Fitting a helical minibinder to a Rad51-like domain protein

How can a helix grip a surface where greasy side chains lie among charges and backbone groups that would otherwise bond to water? That is the problem posed by the strands and loops of our target, a DNA recombination and repair protein Rad51-like C-terminal domain-containing protein. All structures and binding effects here are computed rather than measured, and may be mistaken.

Target sequence: MKQTFDLDTMLFNLLKGSPEVVSEISGDVYSLGERPDDSQDEDIVVNSIDLTQEYLPQLGTSNVNIHVSDMEVQIKKKKQKKANRKRLKAISTIVLKTLKAAKFDGLAMVVTNQTVLNEPSLSQHYVNIRIDWIIH

Starting binder, 68 residues: DKEQRAFLKQFIQDYKDFKKEYYRKLREYKKGGASGKERKRQKIDLIKMKKKLKRMKRLIYDMKKQLQ

The two are predicted to dock like this:
Amino acid sequence: MKQTFDLDTMLFNLLKGSPEVVSEISGDVYSLGERPDDSQDEDIVVNSIDLTQEYLPQLGTSNVNIHVSDMEVQIKKKKQKKANRKRLKAISTIVLKTLKAAKFDGLAMVVTNQTVLNEPSLSQHYVNIRIDWIIH
Amino acid sequence: DKEQRAFLKQFIQDYKDFKKEYYRKLREYKKGGASGKERKRQKIDLIKMKKKLKRMKRLIYDMKKQLQ
């Protein structure tokens, strides 16, 4: 049986080992908690939140979060910070292609959801990509 | 591709087998006869199994959609 740490390592190696991903982002790929707290770079954070241990197949869930700093825009004579939707989409497109093309023996990695969330403490938005695992 | 379809076919069989076990345990629960502690354990196990069945069913749907 695998652990959530194994899923984190597999996601990290897949994304960090992709030239298309690495060349597209200004920052880096991290496991949860390893991204610099004050980073303003375009970073990818992987985090596995659950993996069953009782029976095979194991069912697991991971997040791949794509962080992009907000753009400053002027609306009604006020400066506001808004999501950089073009960069969020561009990076997400490459990451999704990489995730969907991945092959692992004896398991499936299924992209099951995508959403955009606000991180106001950093003036950032991030794309959350949900991954479900089936492991024999 | 052929490997992904074979994986999905096996997972569908895993779902069917787990569903059979769920209904077997549900029938035993409905018969009654377990003590208060054991009956609570049976209920908790059935809840966990039902959640796993729902999760497996959703994943089968998502995998079929991706293979089309």

The binder presents two helices. From the first, Phe7 and Phe11 cover a patch that includes target Pro57, Leu107 and Ile134. From the second, Arg55 pairs with target Asp50, while Leu59 and Met63 lie against the strands. Replacements always refer to the binder, and each mutant is built on and compared with the template, the best design so far.

1. What does Met56Ile + Asp62His do in the second helix? Prediction: the pair is deleterious. Both positions go from grazing the target to packing against it, Ile56 on target Leu59 and His62 on target Thr112. However, binder Asp14, Lys52 and Gln66 lose their hydrogen bonds across the interface, which may outweigh the new packing.

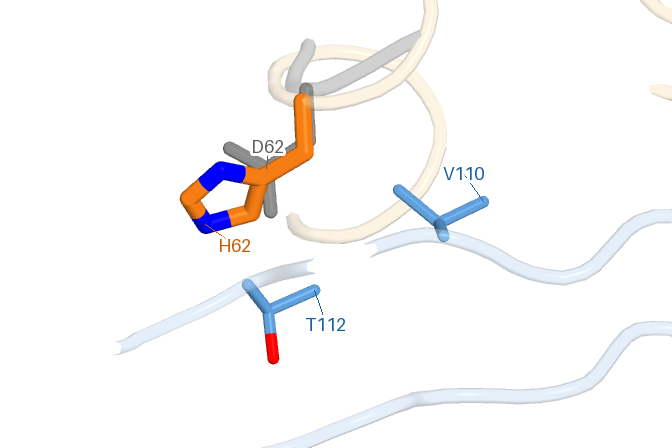
Asp62His is shown near Val110 and Thr112, with the old side chain gray, the new one orange and target residues blue. The close-ups each come from a single predicted structure, whose polar contacts are dashed; the discussion ignores those that don't recur across predictions.

2. How does Gln4Lys + Asp45Glu, one replacement in each helix, fare? Prediction: it is beneficial. Neither original residue holds a steady contact. Now Lys4 hydrogen-bonds to the backbone of target Lys100, and Glu45 to target Tyr55. Longer side chains plausibly bring these partners within reach, though we cannot divide the credit. This mutant becomes the template.

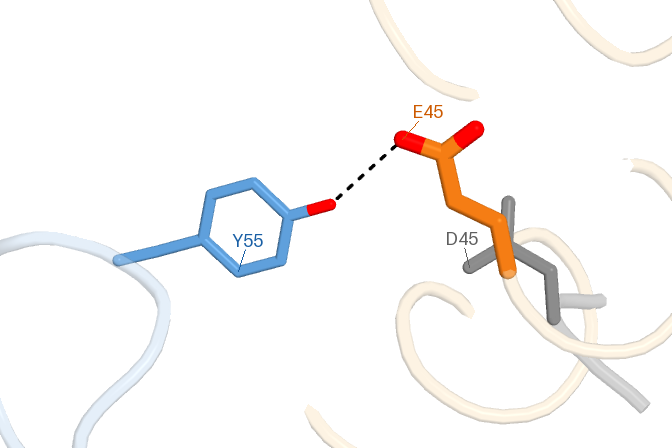
Asp45Glu is shown with target Tyr55.

3. What follows from Asp14Glu + Glu45Ala + Met56Tyr? Prediction: a strongly deleterious effect. No reliable binding arrangement emerges. In the template, Asp14 rests on target Pro57 and hydrogen-bonds to target His136, Glu45 bonds to target Tyr55, and Met56 only brushes the surface. Lengthening the first, removing the second's carboxylate or enlarging the third could each contribute.

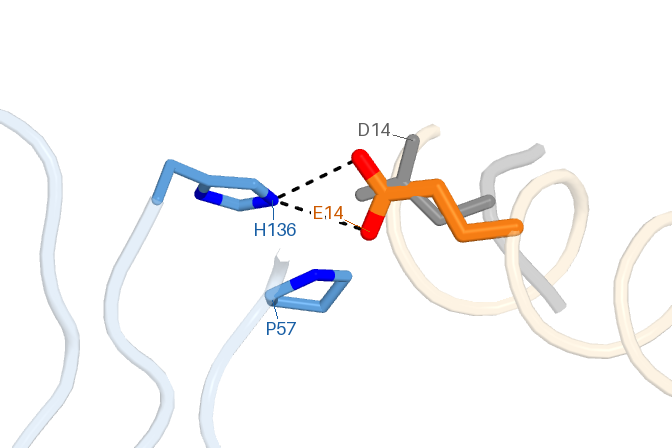
Asp14Glu is shown with target Pro57 and His136.

4. And Met63Leu + Gln66Lys, near the end of the second helix? Prediction: these are strongly deleterious together. Lys66 preserves the hydrogen bond to the backbone of target Val111 and adds packing on target Val110. Leu63 keeps Val110 but loses target Ile134. Perhaps only the long, unbranched methionine spans both, although the added charge may also matter.

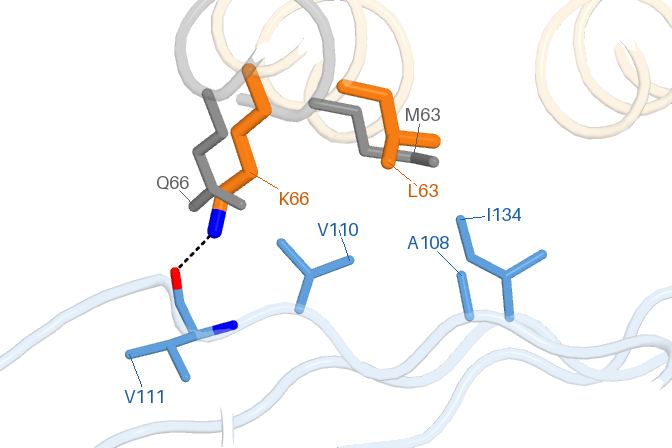
Met63Leu + Gln66Lys is shown with target Ala108, Val110, Val111 and Ile134.

5. What should we expect of Lys4Glu + Arg55His + Met63Leu? Prediction: the combination is deleterious. Glu4 exchanges a backbone hydrogen bond for a salt bridge to target Lys103. His55 bonds to target Asp132 but gives up arginine's salt bridge to target Asp50 and its hydrogen bonds to target Gly60 and Thr61. A short imidazole seems a poor substitute for that network, and Leu63 again misses target Ile134.

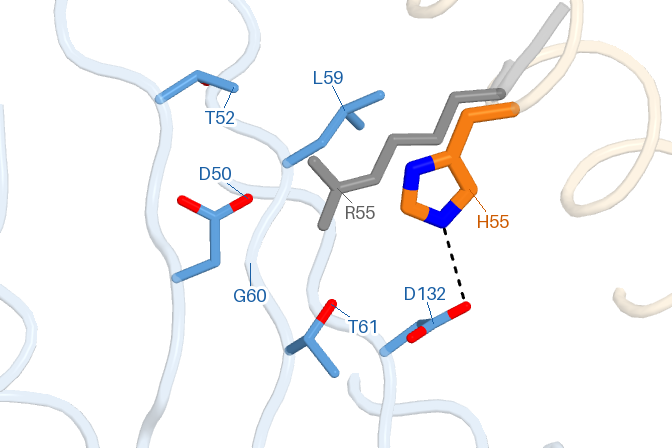
Arg55His is shown with target Asp50, Thr52, Leu59, Gly60, Thr61 and Asp132.

6. Where does Glu45Ile + Asp62Pro + Gln66Asn take us? Prediction: to a deleterious result. Ile45 cannot keep the hydrogen bond to target Tyr55, and the shorter Asn66 loses the one to target Val111. Pro62 removes a negative charge near target Asp132, but proline lacks the amide hydrogen a helix needs. Distortion might explain why neighbouring Met63 comes off target Val110.

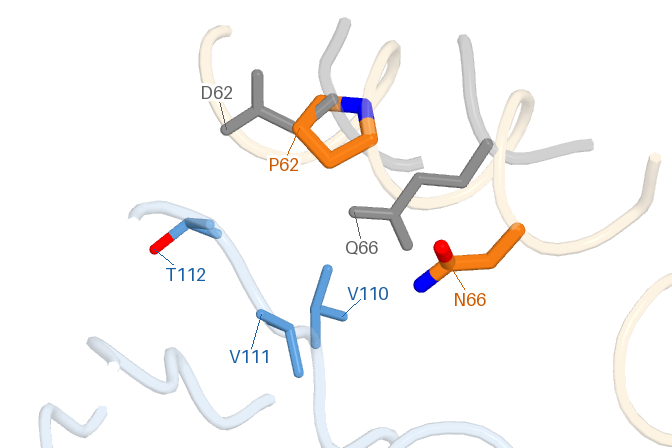
Gln66Asn + Asp62Pro is shown with target Val110, Val111 and Thr112.

7. What is the effect of Asp14Asn + Met56Tyr + Gln66Met? Prediction: it is severely deleterious. The binder has no dependable placement, so new contacts cannot be read. Asn14 removes the charge beside target His136, and Met66 lacks the amide that bonds to target Val111. This mutant shares Tyr56 and an altered position 14 with mutant 3, leaving both under suspicion.

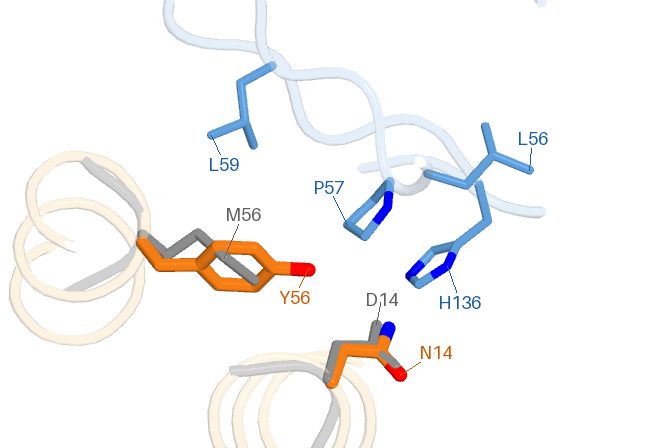
Asp14Asn + Met56Tyr, laid onto the template's pose, is shown with target Leu56, Pro57, Leu59 and His136.

8. How about Phe18Ile + Lys48Arg + Arg55Ser? Prediction: this set is deleterious. Arg48 maintains the salt bridge to target Glu54. Ile18, however, only skims target Tyr55, where phenylalanine packs, and Ser55 is too short for arginine's polar partners. Either loss could account for the decline.

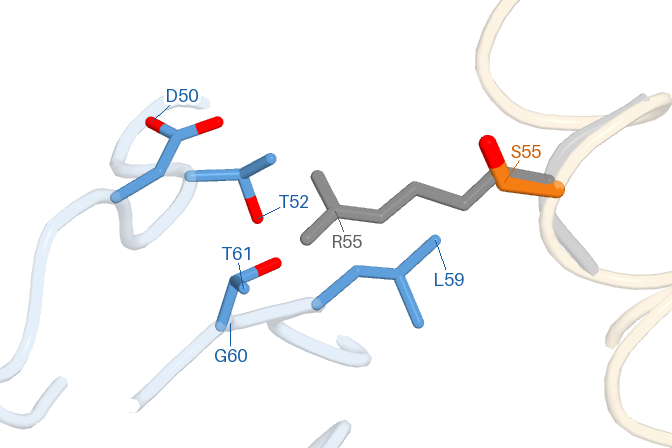
Arg55Ser is shown with target Asp50, Thr52, Leu59, Gly60 and Thr61.

9. What happens to the first helix with Phe11Gly + Asp14Ser? Prediction: the change is strongly deleterious. No convincing complex forms in the model. Glycine removes the ring covering target Pro57, Leu59 and Ile134 and also favors helix poorly, while serine removes the carboxylate next to target His136. The damage probably involves lost packing, but the two replacements are not separated.

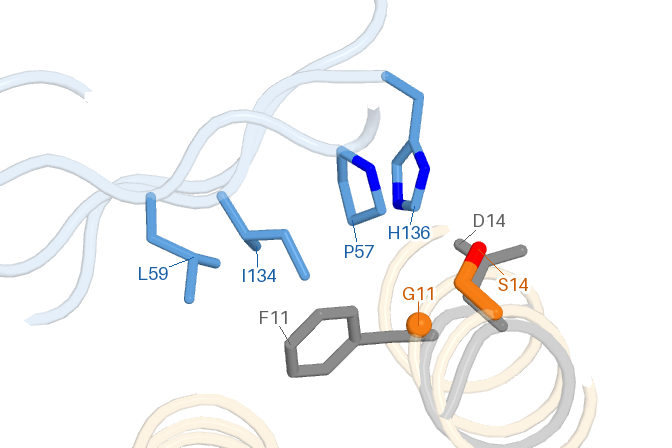
Phe11Gly + Asp14Ser is shown with target Pro57, Leu59, Ile134 and His136.

10. What does Gln10Lys do alone? Prediction: it is neutral. A glancing contact with target His136 becomes a hydrogen bond, yet the template stays. An exposed hydrogen bond may do little more than replace one with water.

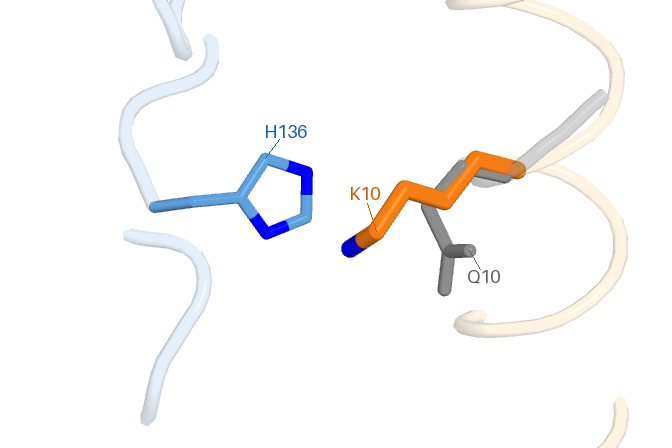
Gln10Lys is shown with target His136.

11. What about Gln10Lys + Lys52His + Tyr61Lys? Prediction: together they are beneficial. Lys10 now packs against target His136. Like the lysine before it, His52 packs on target Tyr55 and Leu59 and bonds to the backbone of target Pro57. Position 61 has no lasting contact either way. Binder Lys48 and Met56 gain packing on that same target loop, but the contacts do not clearly explain the improvement. Since Lys10 alone is neutral, the other replacements or the combination seem responsible. All three enter the template.

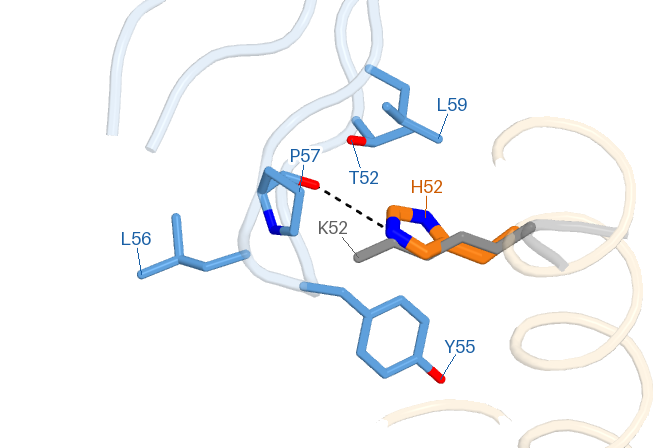
Lys52His is shown with target Thr52, Tyr55, Leu56, Pro57 and Leu59.

12. How does the interface respond to Asp62Ile? Prediction: the replacement is beneficial. Both residues pack on target Thr112, but aspartate also holds a negative charge close to target Asp132. Isoleucine probably relieves that repulsion while keeping the packing and, unlike proline, the helical hydrogen bond. Binder Arg58 gains a salt bridge to Asp132, while Glu45 loses its bond to target Tyr55. We carry Ile62 forward.

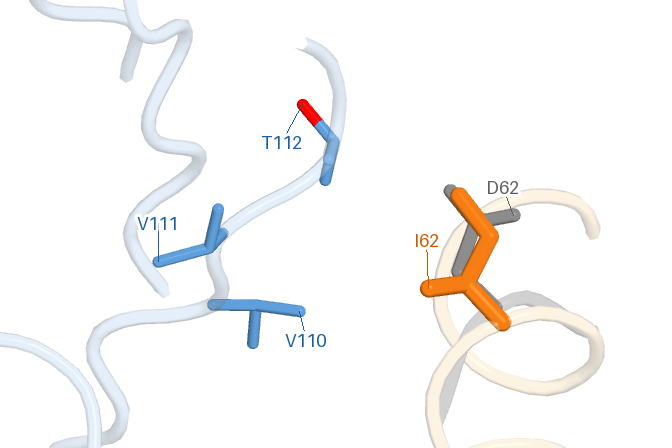
Asp62Ile is shown with target Val110, Val111 and Thr112.

13. What difference does Phe18Val make? Prediction: a deleterious one. Phenylalanine packs against target Tyr55, whereas valine merely grazes target Leu56. With isoleucine also falling short in mutant 8, we can infer that this position needs the reach or flat face of a ring.

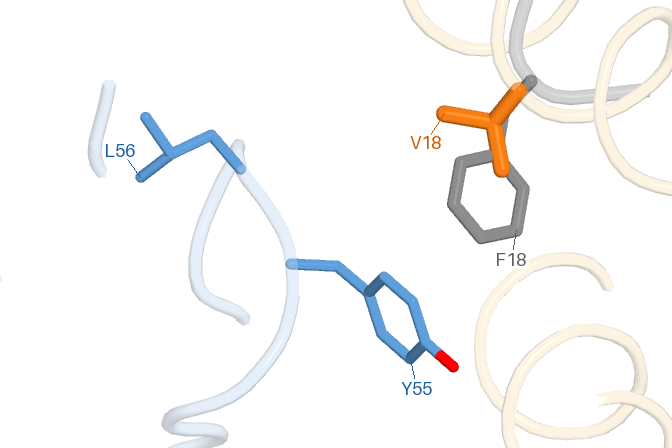
Phe18Val is shown with target Tyr55 and Leu56.

14. What comes of Asp14Gln + Leu59Tyr + Met63Val? Prediction: the trio is strongly deleterious. Gln14 retains aspartate's contacts, and Tyr59 extends leucine's, adding packing and hydrogen bonds to target Gly60 and Asp132. Meanwhile Val63 scarcely reaches target Val110 and Ile134, and binder Arg58 loses its salt bridge. Lost methionine packing or the burial of a polar hydroxyl may be costly; extra contacts need not mean a better fit.

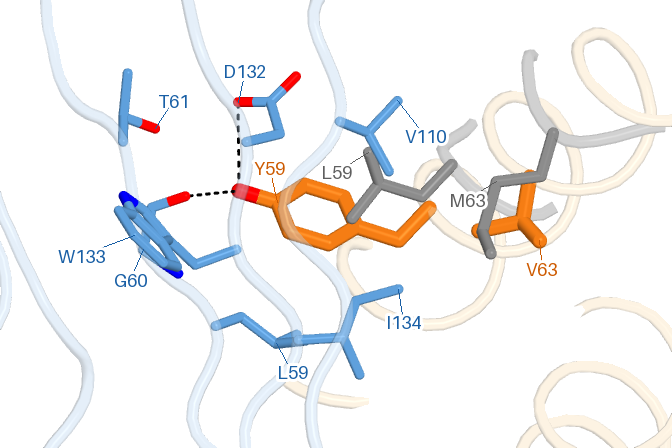
Leu59Tyr + Met63Val is shown with target Leu59, Gly60, Thr61, Val110, Asp132, Trp133 and Ile134.

15. What does the charge reversal Arg58Glu bring? Prediction: a neutral outcome. The salt bridge to target Asp132 disappears, and glutamate makes no steady contact. That bridge therefore seems an unlikely source of the gain in mutant 12.

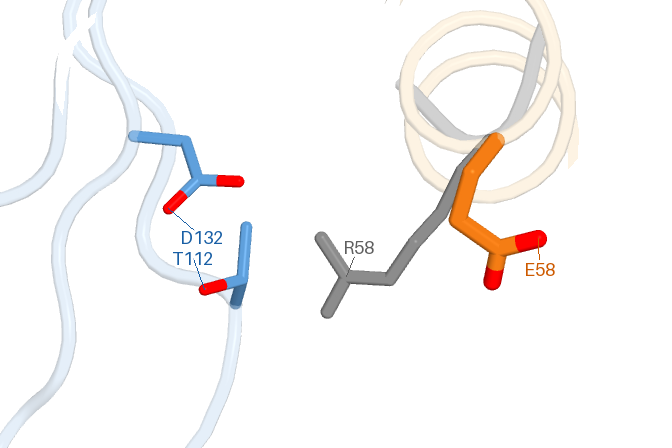
Arg58Glu is shown with target Thr112 and Asp132.

16. And Glu3Leu, at the start of the first helix? Prediction: it is essentially neutral. Leucine gives up the salt bridge to target Lys103 and finds no other partner. Water probably screens such a peripheral ion pair, leaving little to lose.

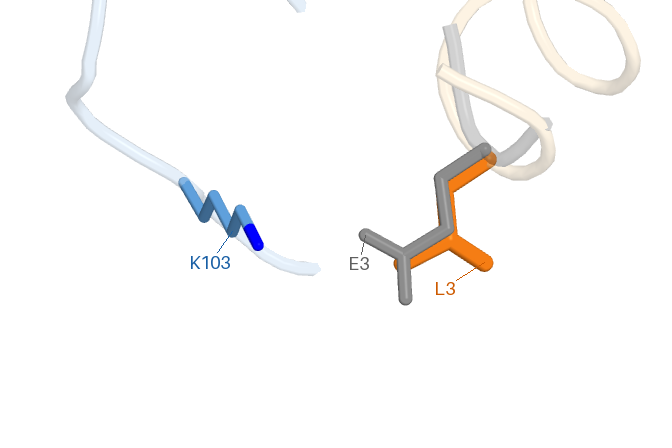
Glu3Leu is shown with target Lys103.

17. How does Phe7Ile compare? Prediction: it is deleterious. The ring spans target Leu107, Ala108, Ile134 and His136, while isoleucine keeps only a faint contact with Ala108. Both side chains are hydrophobic, so size and shape appear to be what matter.

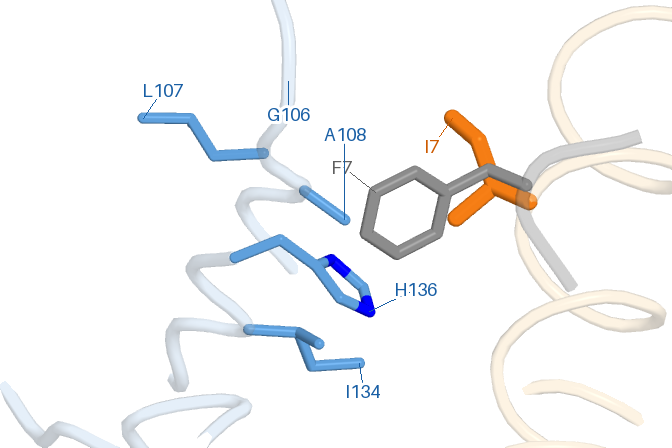
Phe7Ile is shown with target Gly106, Leu107, Ala108, Ile134 and His136.

18. What results from Met56Leu + Met63Ile? Prediction: a deleterious effect. Leu56 extends its packing from target Pro57 to Leu59 and Ile134, but Ile63 loses Ile134. Binder Phe7 also leaves target Ala108, Ile134 and His136 as Phe11 picks up new contacts. This rearrangement may cost more than Leu56 adds.

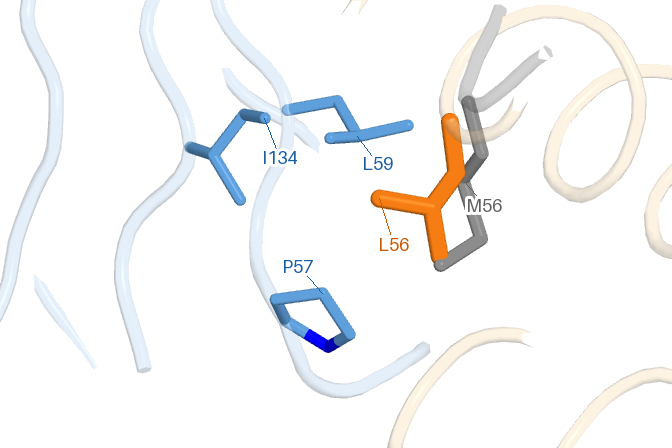
Met56Leu is shown with target Pro57, Leu59 and Ile134.

19. What do we get from Glu45Asp + His52Arg? Prediction: the pair is neutral. Asp45 hydrogen-bonds to target Tyr55, which Glu45 now only brushes, and Arg52 reproduces histidine's contacts with the target loop. Elsewhere binder Arg55 regains target Gly60, while Met49 and Met56 lose packing. Gains and losses may cancel, and the template stands.

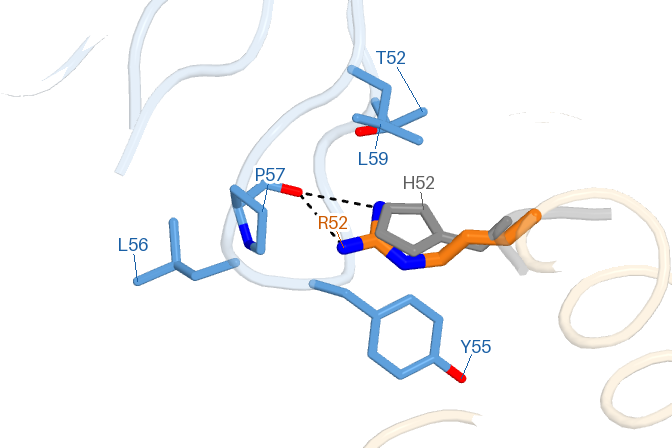
His52Arg is shown with target Thr52, Tyr55, Leu56, Pro57 and Leu59.

The best design overall is mutant 12, carrying Gln4Lys + Gln10Lys + Asp45Glu + Lys52His + Tyr61Lys + Asp62Ile. It is predicted to bind far better than the start, with a confidently modelled interface.

Final sequence: DKEKRAFLKKFIQDYKDFKKEYYRKLREYKKGGASGKERKRQKIELIKMKKHLKRMKRLIKIMKKQLQ

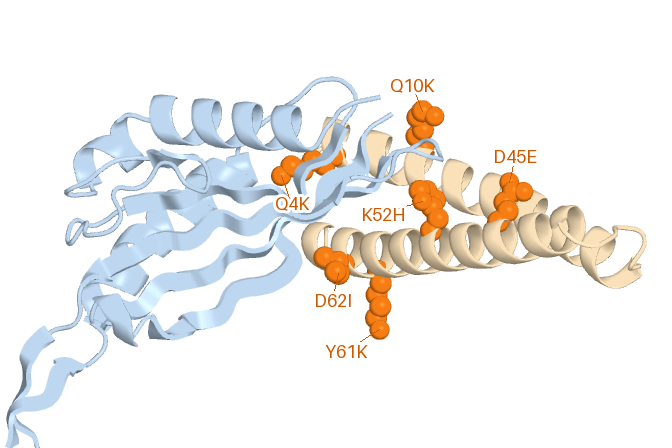
The whole final complex is shown with the target pale blue, the binder pale orange and side chains that differ from the start as orange spheres.

So what does this target want? The predictions favor aromatic rings at binder position 7, over the patch from target Leu107 to His136, and at 18, against target Tyr55. They favor an uncharged, hydrophobic Ile62 against target Thr112, near Asp132. Each of these rests on a single replacement.

Evidence from combined replacements favors keeping Phe11, Leu59 and the long Met63 around target Ile134, Asp14 beside target His136, Arg55 for target Asp50 and Thr61, and Gln66 for the backbone of target Val111. Position 52 suits a side chain that can both pack on the target loop and donate a hydrogen bond to it. The salt bridges from positions 3 and 58 appear dispensable. The predictions argue against shrinking the rings, shortening Arg55, branching position 63, placing tyrosine at 56 or putting an acid or proline at 62.